An antibody Fv against a Cohaesibacter divalent cation tolerance protein

Our target was a divalent cation tolerance protein from Cohaesibacter, or possibly one domain of it. The site was a stretch of helical surface with its neighbouring loops, and the binder was an antibody Fv.

The target sequence: MDNKFDAECLFVYGTCPDAEVGKAIARALLDARLVACVNLLPGMISLFRWDGKVEEAAEVAFIAKTSKSRMPAVKALFEKHHPYEEPALIALPVADGLPGFLSWVISETADPSPDAG

The starting design: VH: DVQLQESGPSLVKPSQTLSLTCSVTGDLKGINYLSWIRKFPGNRLEYMGFVKYSGKTFYNPSLKSRISITRDTSKNQYYLDLNSVTTEDTATYYCANDLGDYWGQGTLVTVSA VL: DIVLTQSPATLSVTPGNSVSLSCRASQSVDGLLHWYQQKSHESPRLLIKYATNLESGIPSRFSGSGSGTDFTLSINSVETEDFGMYFCQQLYSTSETFGGGTKLEIK

Folding the sequences together gives this model.
Amino acid sequence: MDNKFDAECLFVYGTCPDAEVGKAIARALLDARLVACVNLLPGMISLFRWDGKVEEAAEVAFIAKTSKSRMPAVKALFEKHHPYEEPALIALPVADGLPGFLSWVISETADPSPDAG
Amino acid sequence: DVQLQESGPSLVKPSQTLSLTCSVTGDLKGINYLSWIRKFPGNRLEYMGFVKYSGKTFYNPSLKSRISITRDTSKNQYYLDLNSVTTEDTATYYCANDLGDYWGQGTLVTVSA
Amino acid sequence: DIVLTQSPATLSVTPGNSVSLSCRASQSVDGLLHWYQQKSHESPRLLIKYATNLESGIPSRFSGSGSGTDFTLSINSVETEDFGMYFCQQLYSTSETFGGGTKLEIK
């Protein structure tokens, strides 16, 4: 009954200024085997307080699926490749999911080694 | 493809400022930051720092207040300034893209009286 | 700073034999480690990105393995064009660092 993989999986949410930035970051994370997949959702309108004012921007939502053990490296690479000074990136624990999908996420984000590659 | 090329003086006197330019041509998509790296005599590489497209920088702490990395987006050029140089700053200087798959040809800068 | 220690400093090999070059990090860099080749009077050439990914255009006799703190670059059946310097680079920290290099030379 319990899905042994959901305790290790993370749903990662972030934002990007546009799809080109989002694709570049997604490619870096995928190449490093730090995420199993990335979804980029255009058409997002961001509203936020900055320097005492409410600002509005068109942005792209960035969604990735990964494992808990990879998250420190995900944060490092995302921040480094992100153009913002304070980019948004948060991780949500996965409460449940299709066992085959969750096991695939863990498999794709296993430590880079000859046996995992 | 992306092409990077360093330019600037090959000889700089001690206590002066070393100034180099990295010119970038070709497909600029996906370059989120540009790095400066130098290679000393004896084949030791030192990462000097980067500048993001936004203008945000990181500098190697060993270079602290001596280094400045800037860019001009209208010219697709990136600049390195290293103040108060000594003979210990003699090196081949490179610029490289964020992925590390494109490097300039390198420019040897000698610091000598 | 994250220190990368490469060993051996020099490796003498007869062409046709296989070799392994070591890069050890002072703390975990996960898989955020690149390998470069640099020949005399040339710029560094990216061989392996993110510990294991062979860069496009690099011969398949090159391979990378490892994660965390211990990394290996392997060259199967070394060719004369492979002689030169090899460096590892970590990109985990904003304060990126390079290893001291391994010189691969003809025995």

All structures and outcomes here came from prediction rather than measurement, and real binding may differ. Numbering runs sequentially along each chain. Binder residues are marked VH or VL; unmarked residues are the target's. Each mutant was built on and compared with the baseline, the best design so far.

The VL Leu32Phe/Tyr50Leu mutant was predicted to bind far less avidly than the starting design. VL Leu32 in CDR-L1 had rested on Ala73 and Leu77, and VL Tyr50 in CDR-L2 on Asp31, Ala32 and Leu77. The mutant could not be placed reliably, perhaps because both side chains covering Leu77 changed shape.

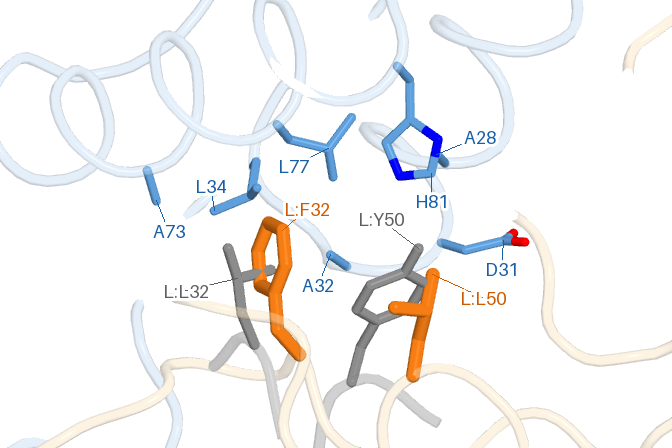
VL Tyr50Leu and Leu32Phe near Asp31, Ala32 and Leu77, with old side chains gray, new ones orange and target residues blue. Here and below, any dashes link polar atoms that lie close in one sampled model; only those that persist from model to model count as bonds in the text.

For this binder, VL Gly31Arg/Tyr92Phe helped predicted binding and became the baseline. In CDR-L1, the glycine had made no lasting contact. The arginine formed a salt bridge with Asp111 and hydrogen bonds to the backbone of Arg33, Thr109 and Ala110, which apparently outweighed the nearby positive charges of Arg33 and Arg70. In CDR-L3, VL Phe92 kept Ala73 and added Pro72. Either mutation could have contributed.

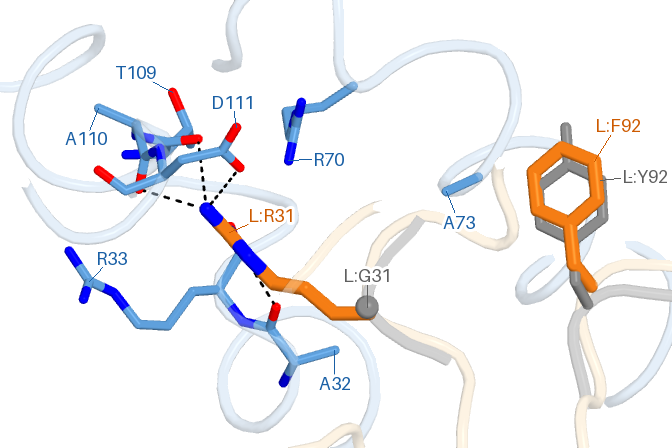
VL Gly31Arg and Tyr92Phe with Arg33, Ala73, Thr109, Ala110 and Asp111.

Consider VH Tyr33Leu with VL Asp30Thr/Tyr50Leu. Predicted affinity fell sharply. The baseline had VH Tyr33, in CDR-H1, against Lys80, and VL Asp30, in CDR-L1, paired with Arg70. With that charge and two aromatic rings removed, no dependable binding arrangement emerged.

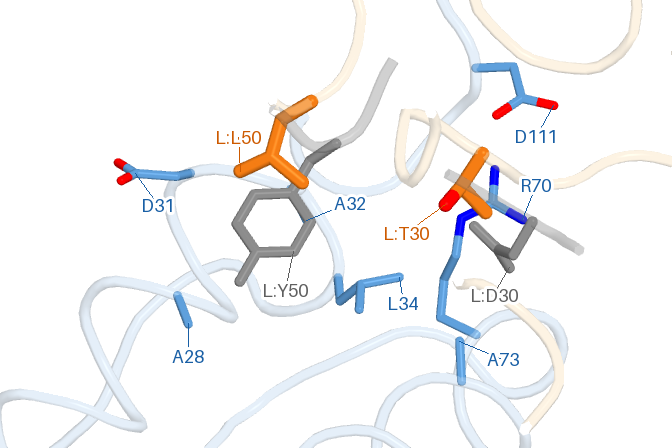
VL Tyr50Leu and Asp30Thr with Asp31, Ala32, Arg70 and Ala73.

VH Lys52Pro with VL Arg31Asp/Tyr50Asn was modelled as a much weaker binder. Proline in CDR-H2 could not replace the lysine's hydrogen bond to the Glu79 backbone. VL Asp31 paired with Arg70, but lost the arginine's backbone bonds and put a negative charge beside Asp111. VL Asn50 bonded to the backbone of the target's Asp31 but no longer reached Leu77.

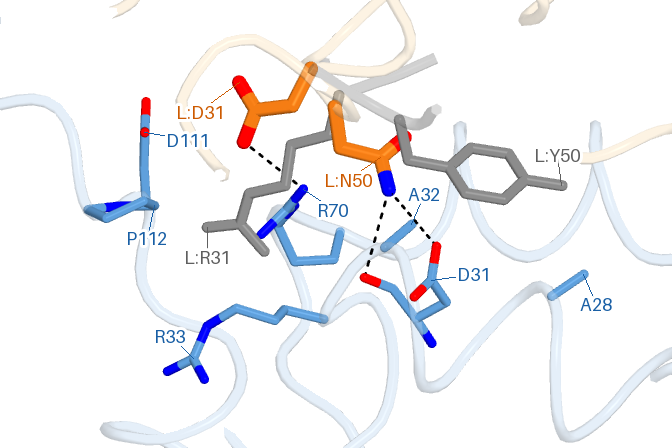
VL Arg31Asp and Tyr50Asn with the target's Asp31, Arg70 and Asp111.

The VL Asp30Gly/Arg31Tyr/Lys49Leu mutant was expected to bind less avidly than the baseline. VL Tyr31 lay against Ala32, Arg33 and Pro112, and the framework residue VL Leu49 against Asp31. These contacts probably could not repay the loss of the CDR-L1 salt bridges to Arg70 and Asp111.

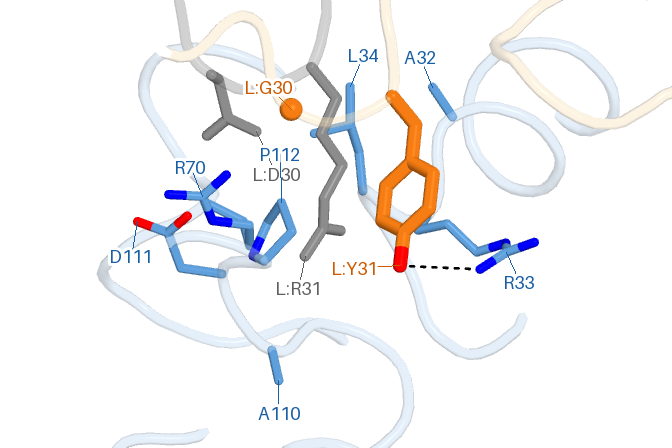
VL Arg31Tyr and Asp30Gly with Arg33, Arg70, Asp111 and Pro112.

VL Arg31Phe/Leu91Arg/Phe92Ile hindered predicted binding. VL Phe31 covered Ala32, Arg33 and Pro112 but offered none of the arginine's polar bonds. In CDR-L3, the backbone hydrogen bond from VL position 91 to Lys80 disappeared, and VL Ile92 failed to hold Pro72 and Ala73 as the ring had.

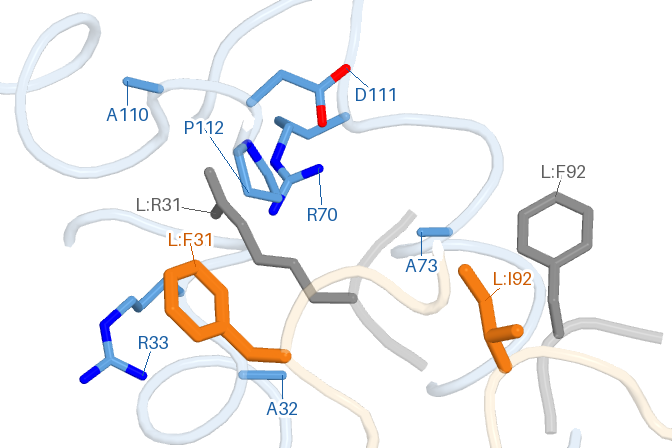
VL Arg31Phe and Phe92Ile with Arg33, Ala73, Asp111 and Pro112.

With VH Lys56Gln and VL Asp30Glu/Arg31Met, computed affinity was greatly lowered. VH Gln56 in CDR-H2 still touched Glu85, so the damage more likely lay in CDR-L1. There VL Glu30 kept its charge yet missed Arg70, and VL Met31 traded the arginine's network for contact with Pro112 alone.

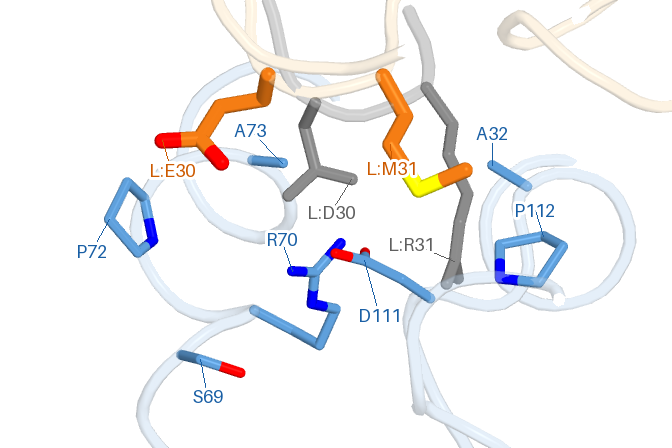
VL Arg31Met and Asp30Glu with Arg70, Ala73, Asp111 and Pro112.

VL Asp30Glu/Tyr50Met/Thr94Trp gave a far weaker predicted binder. This time VL Glu30 did pair with Arg70, but it also came close to the like-charged Asp111. VL Met50 lost Leu77, and VL Arg31 lost its bond to the Arg33 backbone. In CDR-L3, VL Trp94 bonded to the Ala76 backbone and lay on Glu79 and Lys80, much more than the threonine had done, without rescuing the mutant.

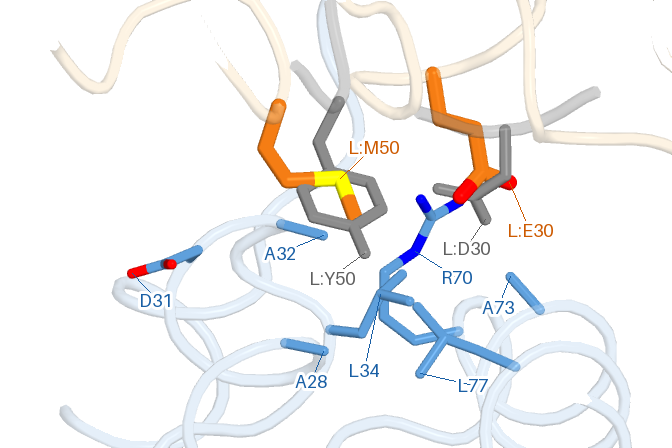
VL Tyr50Met and Asp30Glu with Asp31, Ala32, Arg70 and Leu77.

The mutant combining VH Asn32Tyr with VL Leu91Val/Thr94Lys was predicted to bind more avidly and became the baseline. In CDR-H1, VH Tyr32 gave up the asparagine's hold on His81 for contact with Ala24 and a bond to the Glu20 backbone. VL Val91 preserved the backbone bond to Lys80. Where the threonine had only grazed Lys80, VL Lys94 formed a salt bridge with Glu79, a plausible source of the gain, though it was not tested alone.

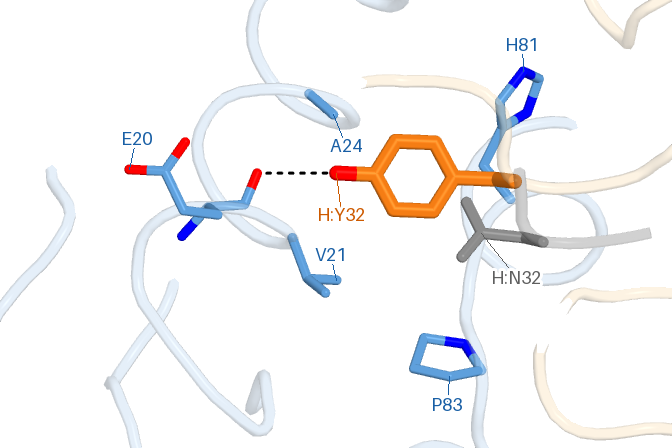
VH Asn32Tyr with Glu20, Ala24 and His81.

VL Tyr50Ser/Lys94Arg/Glu96Asp hindered binding in the model. Both CDR-L3 mutations kept their salt bridges, VL Arg94 to Glu79 and VL Asp96 to Lys80. Suspicion therefore fell on the small VL Ser50, which touched Ala32 but left Asp31 uncovered.

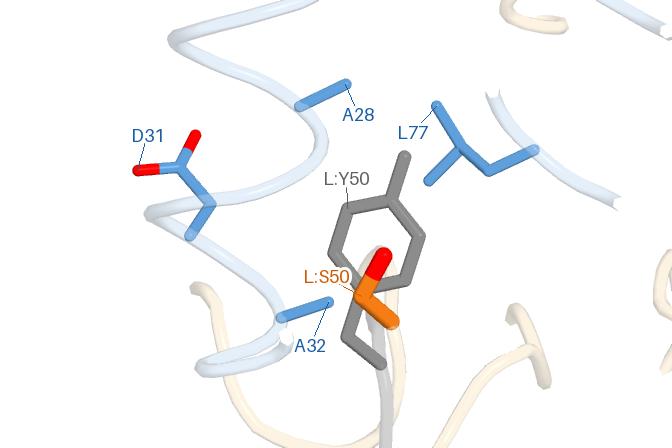
VL Tyr50Ser with Ala28, Asp31, Ala32 and Leu77.

Consider VH Tyr32Leu with VL Ser93Thr. Predicted affinity was neither raised nor lowered, and the baseline stayed. VH Leu32 exchanged the Glu20 bond for contacts with Val21 and His81 while keeping Ala24, seemingly an even trade. In CDR-L3, VL Thr93 retained the serine's backbone bond to Lys80.

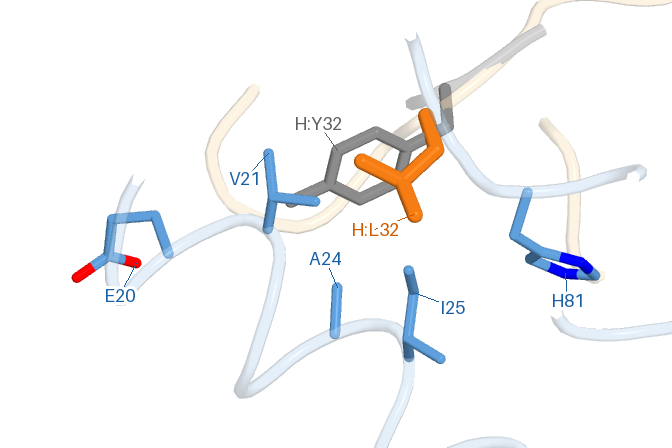
VH Tyr32Leu with Glu20, Val21, Ala24 and His81.

VH Tyr32Glu/Tyr33Ser with VL Asn53His was modelled as a binder about as effective as the baseline, which was retained. Both CDR-H1 positions lost touch with the target, and the CDR-L3 backbone bonds to Lys80 vanished. In CDR-L2, VL His53 rested on Asp31 instead of bonding to its backbone. VL Lys49 gained a salt bridge to Asp31 and VL Tyr50 reached Ala28, but the contacts did not fully explain why so much loss was tolerated.

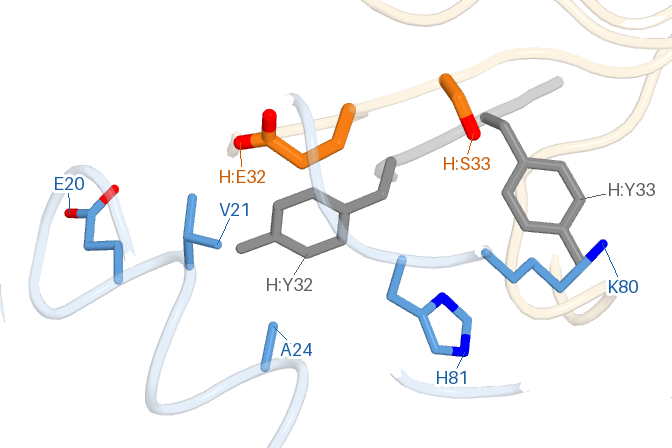
VH Tyr32Glu and Tyr33Ser with Glu20, Ala24, Lys80 and His81.

The mutant carrying VH Asp98Gly and VL Phe92Asp/Ser93Thr was expected to bind much less avidly. VH position 98, in CDR-H3, only brushed His81 before and after. VL Asp92 abandoned Pro72, Ala73 and Ala76, VL Thr93 lost the bond to Lys80, and the Fv shifted on the target. Since that threonine had been tolerated earlier, the likeliest cause was a charge replacing a ring on a nonpolar patch.

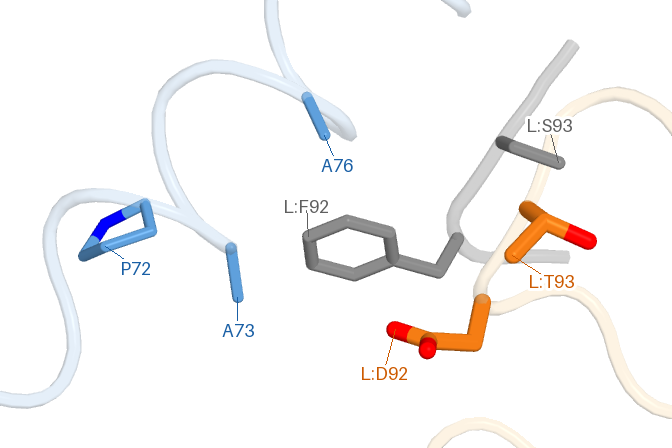
VL Phe92Asp and Ser93Thr with Pro72, Ala73 and Ala76.

VH Tyr32Arg with VL Tyr50Phe/Thr52Ile was neutral for predicted binding and was not kept. VH Arg32 held Ala24 and bonded to His81 instead of Glu20, while VL Ile52 in CDR-L2 merely skimmed Arg33. VL Phe50 covered Ala28, Asp31, Ala32 and Leu77, suggesting that the ring mattered more there than the hydroxyl.

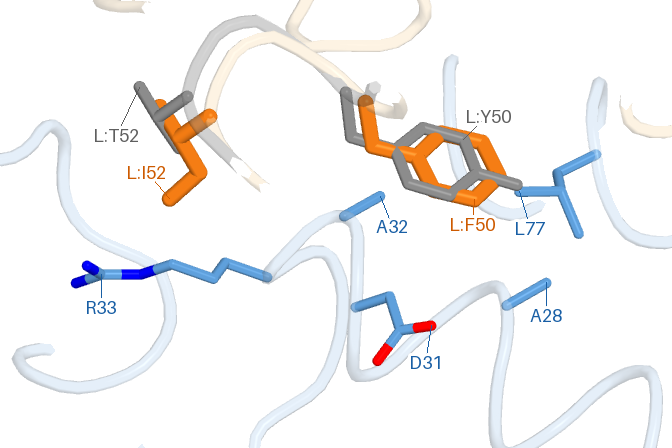
VL Tyr50Phe and Thr52Ile with Ala28, Asp31, Ala32, Arg33 and Leu77.

With VL Asp30Val/Val91Ile, computed affinity was lowered. VL Val30 still lay on Arg70 and Ala73 but could not form the salt bridge, and its neighbour VL Arg31 lost its bonds to the Arg33 and Thr109 backbone. VL Ile91 touched Lys80 without the earlier backbone bond. New polar contacts from VH apparently did not compensate.

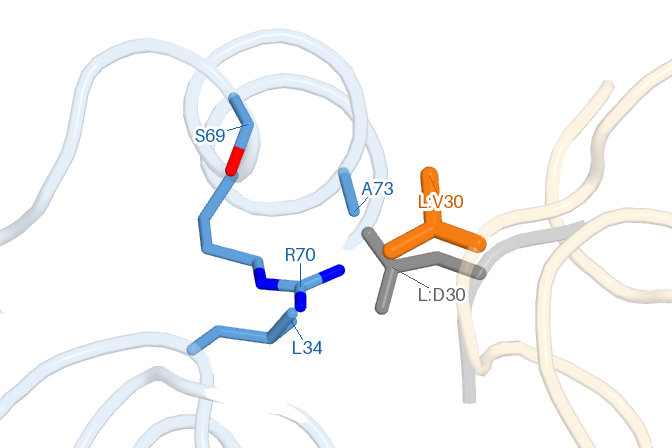
VL Asp30Val with Leu34, Arg70 and Ala73.

VH Tyr53Lys with VL Glu96Asp was predicted to be about as effective a binder as the baseline, which stayed. VH position 53, in CDR-H2, made no persistent contact with either side chain. VL Asp96 kept the salt bridge to Lys80, so either acid seemed to serve.

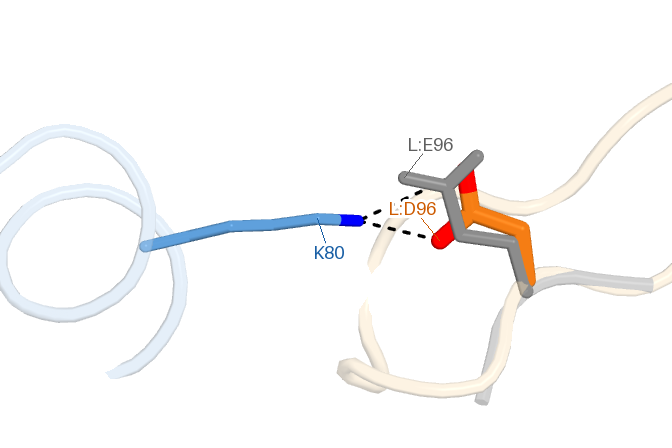
VL Glu96Asp with Lys80.

The VH Lys29Ser/Tyr32Leu/Lys56Ile mutant was expected to bind more avidly and became the baseline. VH position 29, in CDR-H1, stayed clear of the target, and VH Leu32 gave up the Glu20 bond to lie on Ala24 and His81. VH Ile56 surrendered a salt bridge with Glu85 but nestled against both Tyr84 and Glu85. Because VH Tyr32Leu had appeared in a neutral mutant, this nonpolar contact was an attractive explanation, though an unproven one.

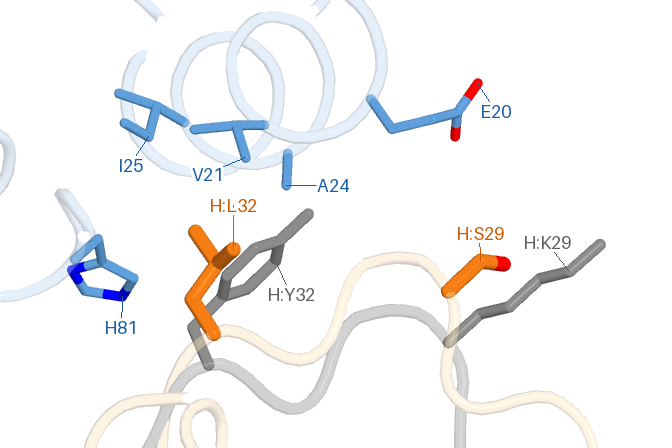
VH Tyr32Leu and Lys29Ser with Glu20, Val21, Ala24 and His81.

VH Tyr33Asp/Ile56Arg with VL Arg31Tyr severely hindered predicted binding. VH Asp33 lost the ring's contacts with Lys80 and His81, and VH Arg56 kept Glu85 but not Tyr84. VL Tyr31 leaned on Arg33 and Arg70 without the arginine's bonds. As serine had been tolerated at VH position 33, losing that ring was unlikely to be the whole story.

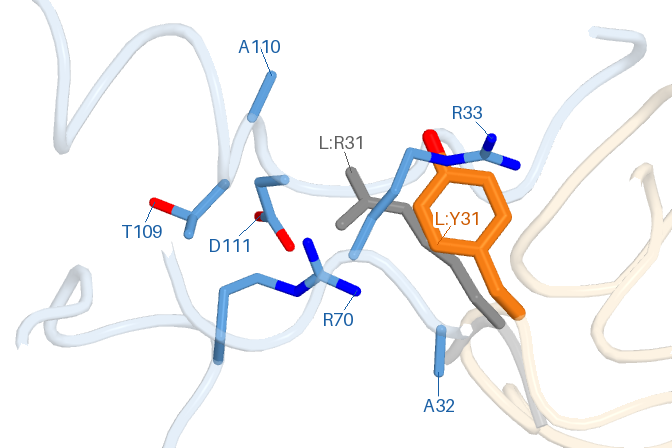
VL Arg31Tyr with Arg33, Thr109, Ala110 and Asp111.

The best design overall carried VH Lys29Ser/Asn32Leu/Lys56Ile and VL Gly31Arg/Leu91Val/Tyr92Phe/Thr94Lys. It was predicted to bind far better than the start, with a confidently modelled interface.

Its sequence: VH: DVQLQESGPSLVKPSQTLSLTCSVTGDLSGILYLSWIRKFPGNRLEYMGFVKYSGITFYNPSLKSRISITRDTSKNQYYLDLNSVTTEDTATYYCANDLGDYWGQGTLVTVSA VL: DIVLTQSPATLSVTPGNSVSLSCRASQSVDRLLHWYQQKSHESPRLLIKYATNLESGIPSRFSGSGSGTDFTLSINSVETEDFGMYFCQQVFSKSETFGGGTKLEIK

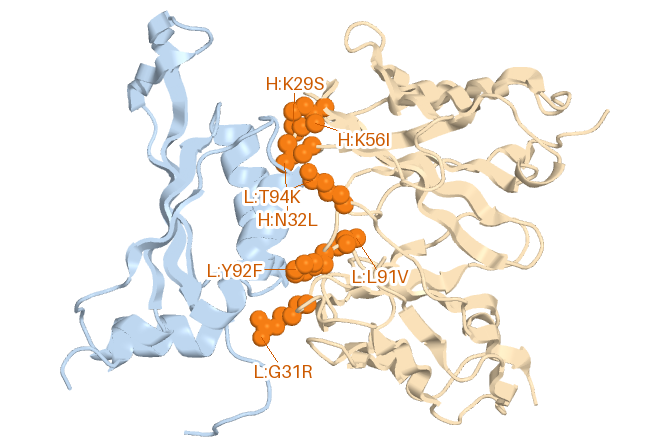
The final complex, with the target pale blue, the binder pale orange and side chains that differ from the start as orange spheres.

What, then, did this target want? Mutations always came in groups, so each preference was an inference. The predictions favored arginine at VL 31, reaching Asp111 and the backbone of Arg33, Thr109 and Ala110, beside aspartate at VL 30 facing Arg70. Every mutant that replaced either one fared worse. They also favored aromatic rings on the helical surface: tyrosine or phenylalanine at VL 50 over Asp31 and Ala32, and phenylalanine at VL 92 over Pro72, Ala73 and Ala76.

Around Glu79 and Lys80, the predictions favored complementary charges, with lysine at VL 94 and either acid at VL 96. The best design also kept VH Lys52 bonded to the backbone there and placed VH Ile56 against Tyr84. VH position 32 accepted varied side chains, with leucine in the best design. The changes to avoid were a non-aromatic residue at VL 50 or 92, an acid at VL 31 next to Asp111, and trading the polar bonds of CDR-L1 for nonpolar contact.